The starting design is a 118-residue nanobody (VHH), set against a nuclear transport factor 2 family protein from an unclassified Enterococcus. The target sequence may be just one domain of that protein.

Target: MKKSEETMVLMAYRNHYRWMIEADIEKLEQSLAPTFFLQHMSGLKQEKAVWLAEIASGGMNYLASHEDWVDTKIEGEKAELVGRNKVEAIIHENQGTWRLQLKMSFEKINGQWIILQAIASMY

Starting nanobody: QVQLVEYGGGSVQAGGYLRLSCVASGSISSILMRGWYRQAPGKERELVASIFSSGSIYYADSVKGRFTISRDNAKNTVYLQMNSLKPEDTAVYYCAAVPRKGKGYVYWGQGTQVTVSS

The predicted pose of the binder on its target:
């Protein structure tokens, strides 16, 4: 049970990166809570619709990701995850590779682990 | 493959109201989110309101409580009701459509000017 749920949360995290790179806006939208936000390293909170539009327009263009490590903690229908990936992207015309840490909160809703928020920092 | 046409812009006094509409044609089934952006002189284009195919709605903080987005799927039309207008709402308003998948495929209307005088 717990190990199976850890695998599902890890897959939700890895799918999040896959869909960002593929620009699969529909899959991203379905995986995120209506109140989802991405908190950038600057502290700016970017709301779900704004973030998805930036991916679609190419303003946040994720090219590749290499997972360095990930850790999860699951309690019932809630999960916390910290993931560290080297991410290649073009962000508002600035291309680079970032060591991106995401701290994510999840809730299991109708059998699916839904992302409630993501907080970005560097590692 | 999607065409968008905006209607309903114009000039009003502060405190007034306008209703924008955006008619879509073409490959509409490929669209996940429809919305309204605005661009004021010297400012970057910003998302004001949007509605997903699921019915989920987003509003920018600057317009919450004053603007209402709605749709008529039979007419492939999305509306923006703008109430309690302020001079700060003055901008070119663009209808936009975001596809279900892909980069660089946001569809835009031609834009309609909204001017709110004090």
């Amino acid at each position: 049970m717990k190990k199976s749920e850890e695998t599902m949360v890890l897959m939700a995290y890895r799918n999040h990166y896959r869909w960002m790179i593929e620009a699969d806006i529909e899959k991203l939208e379905q995986s995120l809570a209506p109140t989802f936000f991405l908190q950038h390293m600057s502290g700016l909170k970017q709301e779900k619709a704004v973030w998805l539009a930036e991916i679609a327009s190419g303003g946040m263009n994720y090219l590749a990701s290499h997972e360095d490590w990930v850790d999860t903690k699951i309690e019932g229908e809630k999960a916390e995850l910290v993931g560290r990936n080297k991410v290649e992207a073009i962000i508002h015309e600035n291309q680079g590779t970032w060591r991106l840490q995401l701290k994510m909160s999840f809730e299991k809703i109708n059998g699916q682990w839904i992302i409630l928020q993501a907080i970005a920092s560097m590692y | 493959q999607v065409q968008l046409v905006e209607y309903g812009g114009g000039s009003v006094q502060a405190g007034g109201y306008l209703r924008l509409s955006c008619v879509a044609s073409g490959s509409i089934s490929s669209i996940l989110m429809r919305g309204w952006y605005r661009q004021a002189p010297g400012k970057e284009r910003e998302l004001v309101a949007s509605i997903f195919s699921s019915g989920s709605i987003y509003y920018a903080d600057s317009v919450k409580g004053r603007f209402t987005i709605s749709r008529d799927n039979a007419k492939n039309t999305v509306y923006l009701q703008m109430n309690s207008l302020k001079p700060e709402d003055t901008a070119v308003y663009y209808c936009a459509a975001v596809p279900r998948k892909g980069k660089g495929y946001v569809y835009w209307g031609q834009g309609t000017q909204v001017t709110v005088s004090s």

All structures here are computed, and every verdict on binding is a prediction from a modeled interface, not a measurement. Residues are numbered sequentially along each chain, not by an antibody scheme.

The nanobody sits across two helical stretches of the target. Its CDR3 follows the acidic stretch around target A23 to E26, making backbone hydrogen bonds through R100 and G102, then reaches target A56 and S57 through G104 and V106. Binder K103 hydrogen bonds to target N61 and nearby backbone. From CDR1, L32 rests on target I25 and E26, while F52 and Y58 of CDR2 join framework L47 around target A49. Each step is compared with the parent, meaning the best design so far.

## Step 1: K101E

K101E ranks far lower than the starting design. Binder K101 lies against target D24, with E22 and E26 nearby, and with glutamate in its place the model finds no reliable binding pose. The likely cost is the loss of a positive charge beside an acidic patch, perhaps compounded by repulsion. The lysine stays.

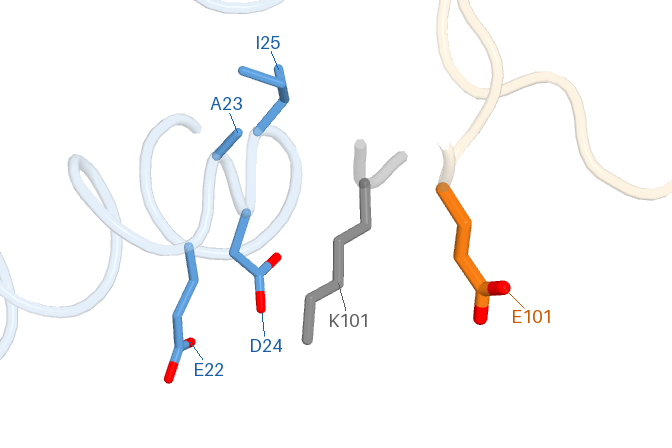
K101E beside target E22, A23, D24 and I25, with the old side chain in gray, the new one in orange and target residues in blue. These views use one predicted model apiece and draw its polar contacts as dashes; only those that persist from model to model count as bonds in the text.

## Step 2: S56E

With S56E, the design ranks far higher and becomes the parent. The serine in CDR2 has no consistent hold on the target, whereas the longer glutamate reaches target P34 and forms a salt bridge with K48. That pairing seems to outweigh a close approach to the like-charged target E29.

Other contacts appear too: binder L32 meets target E29, binder M33 meets target A49, and binder Y105 makes a backbone hydrogen bond with target A56.

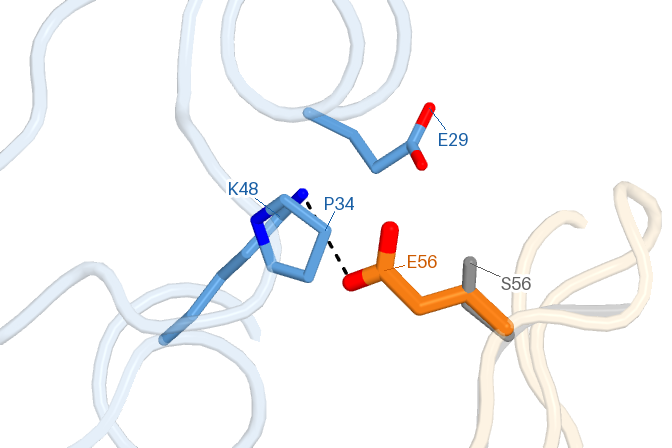
S56E with target E29, P34 and K48.

## Step 3: L32F

L32F is predicted to be very harmful. In the parent, this CDR1 leucine nestles against target I25, E26 and E29, but the phenylalanine variant cannot be placed with confidence. Both side chains are hydrophobic, so shape is the probable issue: a rigid ring may not fit where a branched chain does. Leucine is kept.

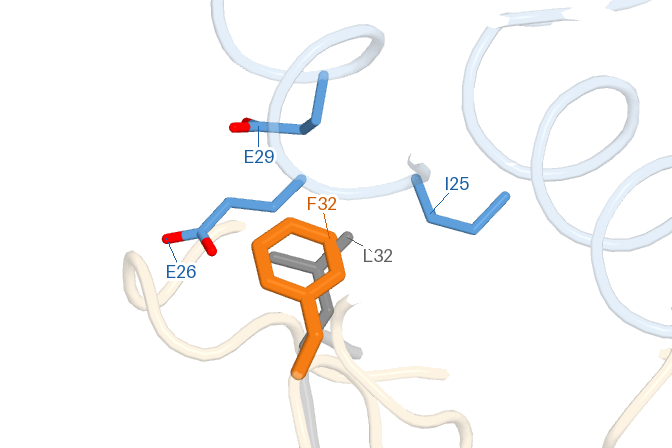
L32F with target I25, E26 and E29.

## Step 4: F52H

The ranking falls a long way with F52H, and the substitution is dropped. Binder F52 covers target A49 and L52 and also touches E29, while the histidine version has no dependable pose. Histidine keeps a ring, but a smaller and more polar one, which presumably makes a poor cover for this largely nonpolar spot.

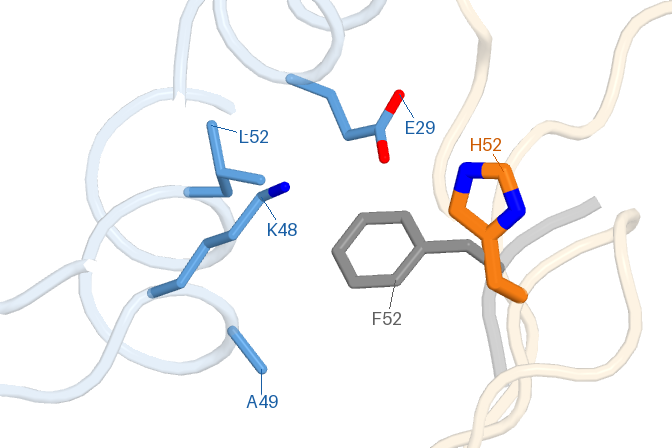
F52H with target E29, K48, A49 and L52.

## Step 5: Y59W

Y59W is predicted to be harmless, ranking about level with the parent. Either aromatic residue at this CDR2 position only grazes target E47, so the larger ring has little to work with. With nothing gained, the tyrosine remains.

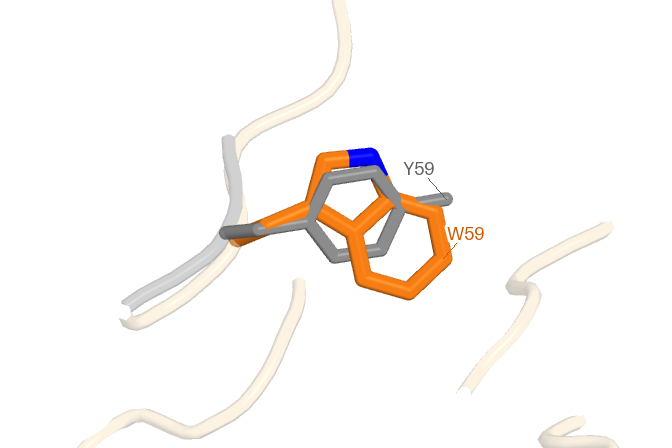
Y59W, with no target residue near enough to be drawn.

## Step 6: Y58I

Y58I ranks far below the parent. Unlike its neighbor Y59, binder Y58 is well engaged, lying across target E47, A49 and V50. With isoleucine, the predicted pose becomes uncertain. A short, branched side chain probably cannot span the surface that the flat ring covers, so Y58 stays.

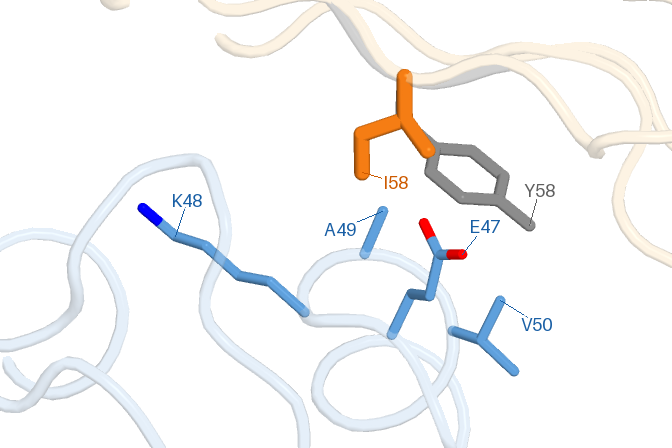
Y58I, with the variant laid onto the parent's pose, beside target E47, K48, A49 and V50.

## Step 7: G102R

The prediction for G102R is strongly harmful. Binder G102 makes a backbone-to-backbone hydrogen bond with target A23, and the arginine loses it without finding a lasting contact of its own. Binder V98 picks up target A56, but L32 leaves target E29, and both M33 and F52 leave target A49.

Glycine allows close approaches and backbone angles that other residues resist, so a side chain here may distort the loop and shift the whole nanobody. The parent is unchanged.

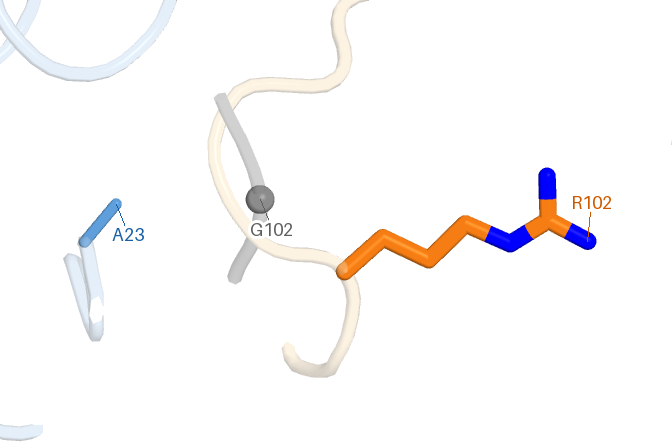
G102R with target A23.

## Step 8: E56G

E56G ranks lower, and the glutamate is retained. Glycine at binder position 56 gives up the salt bridge to target K48 and the contact with P34. It also removes the like-charge approach to target E29, but that relief apparently does not cover the loss.

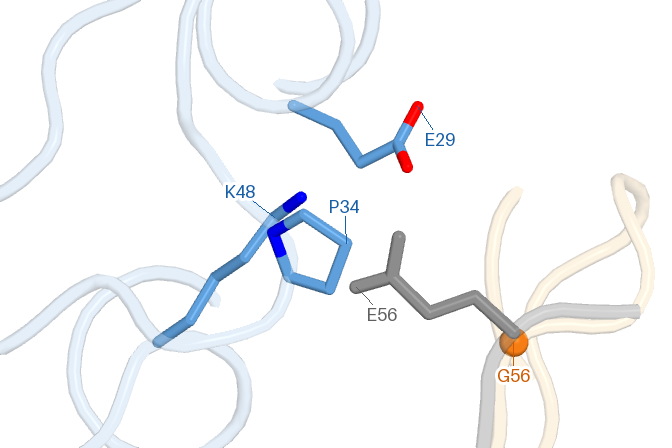
E56G with target E29, P34 and K48.

## Step 9: G102Q

G102Q puts the design far lower in the ranking and is not kept. The backbone bond to target A23 goes, as does the one between binder R100 and target I25. Binder L32 and M33 also lose their contacts with target E29 and A49, respectively.

A new hydrogen bond from binder S54 to target E29, and a contact from binder V98 to target A56, do not compensate. Since glutamine is neutral, the trouble at this position is unlikely to be just arginine's charge.

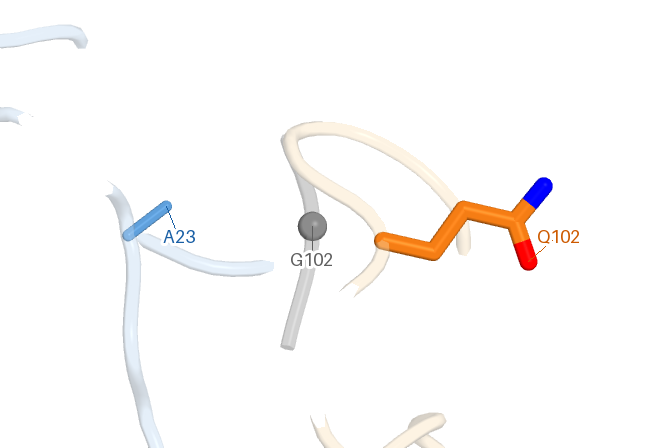
G102Q with target A23.

## Step 10: E56N

E56N is predicted to be harmful, so E56 stays. Asparagine is shorter and uncharged, and it merely brushes target E29, with no hold on K48 or P34. The contacts from binder L32 to target E29 and from binder M33 to target A49 disappear as well. Polarity alone does not seem to replace glutamate's reach and charge.

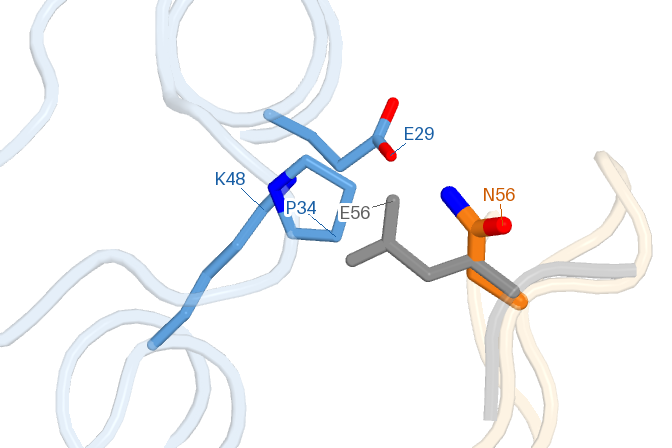
E56N with target E29, P34 and K48.

## Step 11: E56K

E56K ranks much lower and is discarded. The parent's salt bridge is no longer possible, and the model does not settle on a trustworthy pose. Lysine might in principle pair with target E29, but it would also bring a positive charge toward target K48. Taken together, the variants at binder position 56 suggest that K48 is the partner that matters.

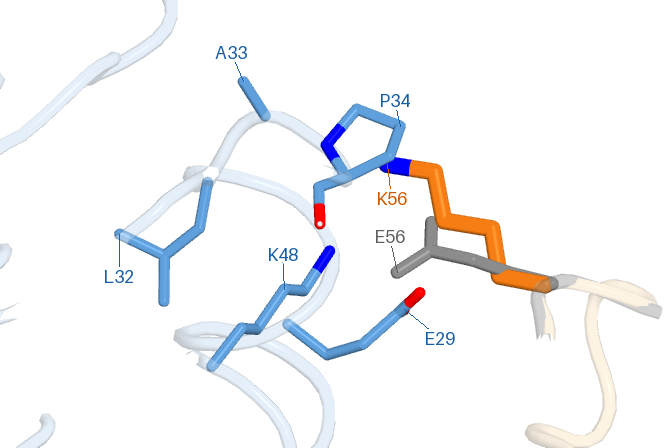
E56K, with the variant laid onto the parent's pose, beside target E29, L32, A33, P34 and K48.

## Step 12: K101Q

For K101Q, the ranking is far lower. The glutamine still lies against target D24 and even adds a hydrogen bond to it, so the contacts alone do not explain the drop. Glutamine and glutamate both remove the positive charge, which suggests that lysine's value is a broader attraction to the acidic patch. K101 remains.

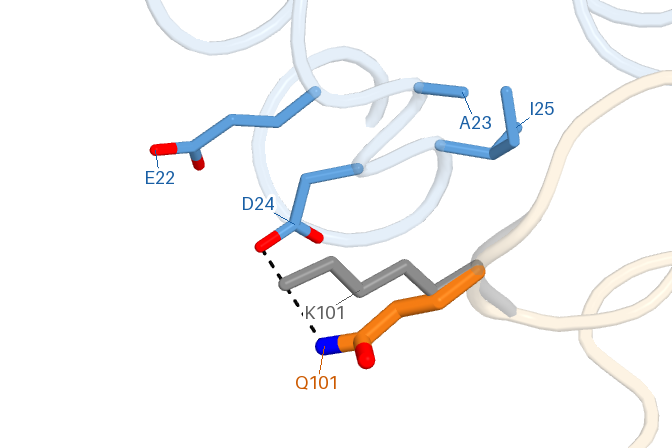
K101Q with target E22, A23, D24 and I25.

## Step 13: Y105G

Y105G is predicted to be helpful and is carried forward into the new parent. Binder position 105 hydrogen bonds to target A56 through the backbone, and glycine preserves that bond.

The surrounding loop adjusts: binder V98 gains a contact with target A53 and binder K103 settles against target N61, while binder G104 loses its backbone bond to target A56 and V106 slips off that same residue. With both gains and losses, the cause is unclear, though a more flexible CDR3 may seat itself more easily.

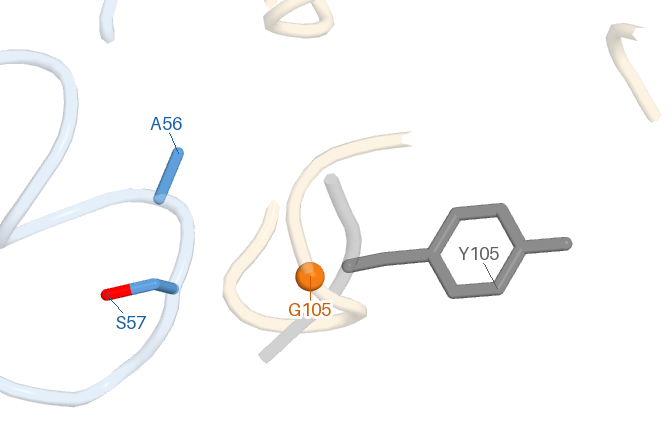
Y105G with target A56 and S57.

## Step 14: K103R

K103R leaves the ranking essentially unchanged. Arginine keeps the lysine's contacts with target A23 and N61, along with its hydrogen bonds to N61 and the backbone of I21 and Y62. It adds a bond to the backbone of target M20, while binder V106 loses touch with target S57. Either long, basic side chain appears to serve, and the parent keeps its lysine.

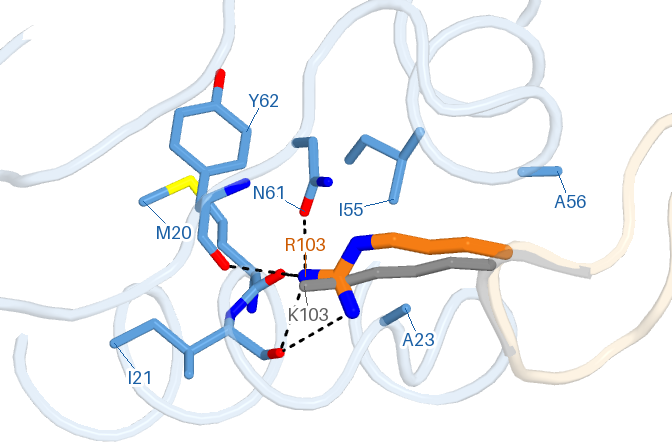
K103R with target M20, I21, A23, I55, A56, N61 and Y62.

## Step 15: V106L

V106L ranks higher, making this variant the parent. The valine in CDR3 touches only target S57, while leucine lies against both A56 and S57. Its extra carbon plausibly supplies the reach to recover the A56 contact that was lost with Y105G.

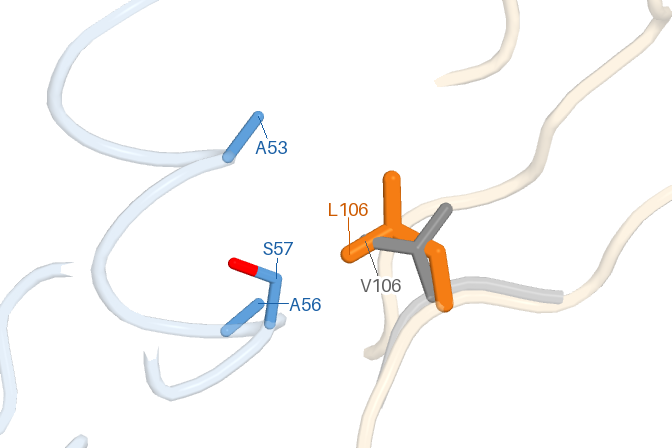
V106L with target A53, A56 and S57.

## Step 16: G102F

G102F is predicted to be very harmful and is set aside. The phenylalanine only skims target A23 and A56, the glycine's backbone bond to A23 is gone, and binder K103 no longer rests against target N61. Charged, polar and aromatic replacements have now all ranked far lower, pointing to a need for glycine's small size or backbone freedom.

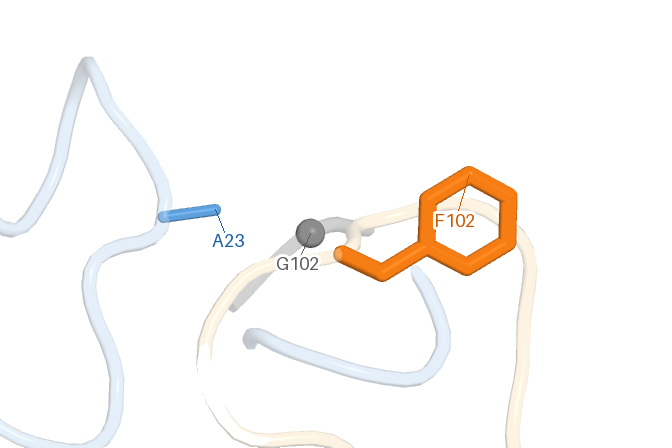
G102F with target A23.

## Step 17: L106F

With L106F, the design ranks lower, so the leucine stays. The ring keeps target A56 and S57 and extends to A53, but binder V98 loses its own contact with A53. The backbone bond to target A56 also passes from binder G105 to G104. The bulkier side chain seems to crowd its neighbors, so touching more of the target need not mean a better fit.

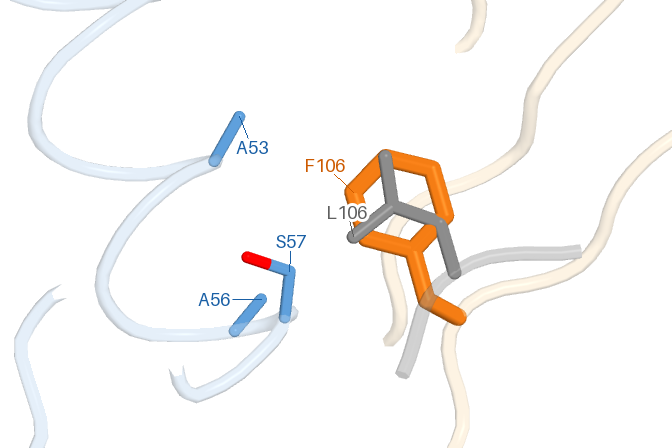
L106F with target A53, A56 and S57.

## The resulting design

The best design overall is S56E+Y105G+V106L. It ranks far higher than the start, and its interface is predicted with confidence.

Final nanobody: QVQLVEYGGGSVQAGGYLRLSCVASGSISSILMRGWYRQAPGKERELVASIFSSGEIYYADSVKGRFTISRDNAKNTVYLQMNSLKPEDTAVYYCAAVPRKGKGGLYWGQGTQVTVSS

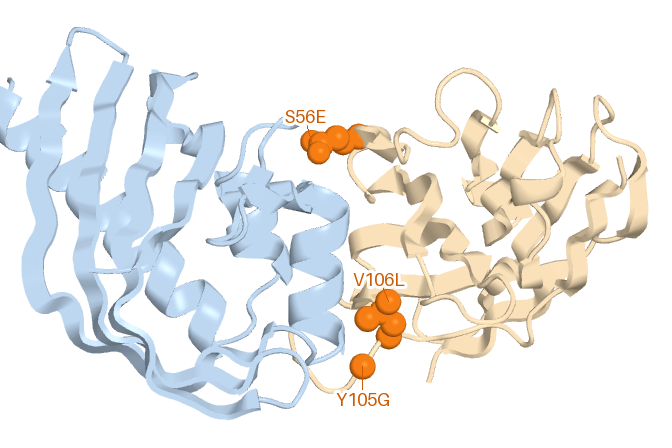
The whole final complex, with the target in pale blue, the binder in pale orange and the side chains that differ from the start as orange spheres.

## What this target wants

The predictions favor matching charge locally. Target K48 calls for glutamate at binder position 56, where glycine, asparagine, serine and lysine all rank lower. The acidic patch around target D24 and E26 suits a basic CDR3, with lysine at 101 and R100 forming a salt bridge to E26, although R100 itself was never varied. At binder position 103, lysine and arginine serve about equally against target N61 and the nearby backbone.

They also favor an unencumbered CDR3 backbone. Glycine at binder position 102 keeps the hydrogen bond to target A23, and glycine is preferred to tyrosine at 105, beside target A56.

For packing, the modeled preferences are specific in shape: binder L32 against target I25, E26 and E29, binder F52 and Y58 around target A49, and a medium-sized leucine at binder position 106 over target A56 and S57. Binder position 59 is peripheral and accepts tryptophan without benefit.

On these predictions, the changes to avoid in the binder are removing the positive charge at 101, reversing the charge at 56, adding a large side chain at 102, putting phenylalanine at 32 or 106, and trading the rings at 52 and 58 for smaller side chains.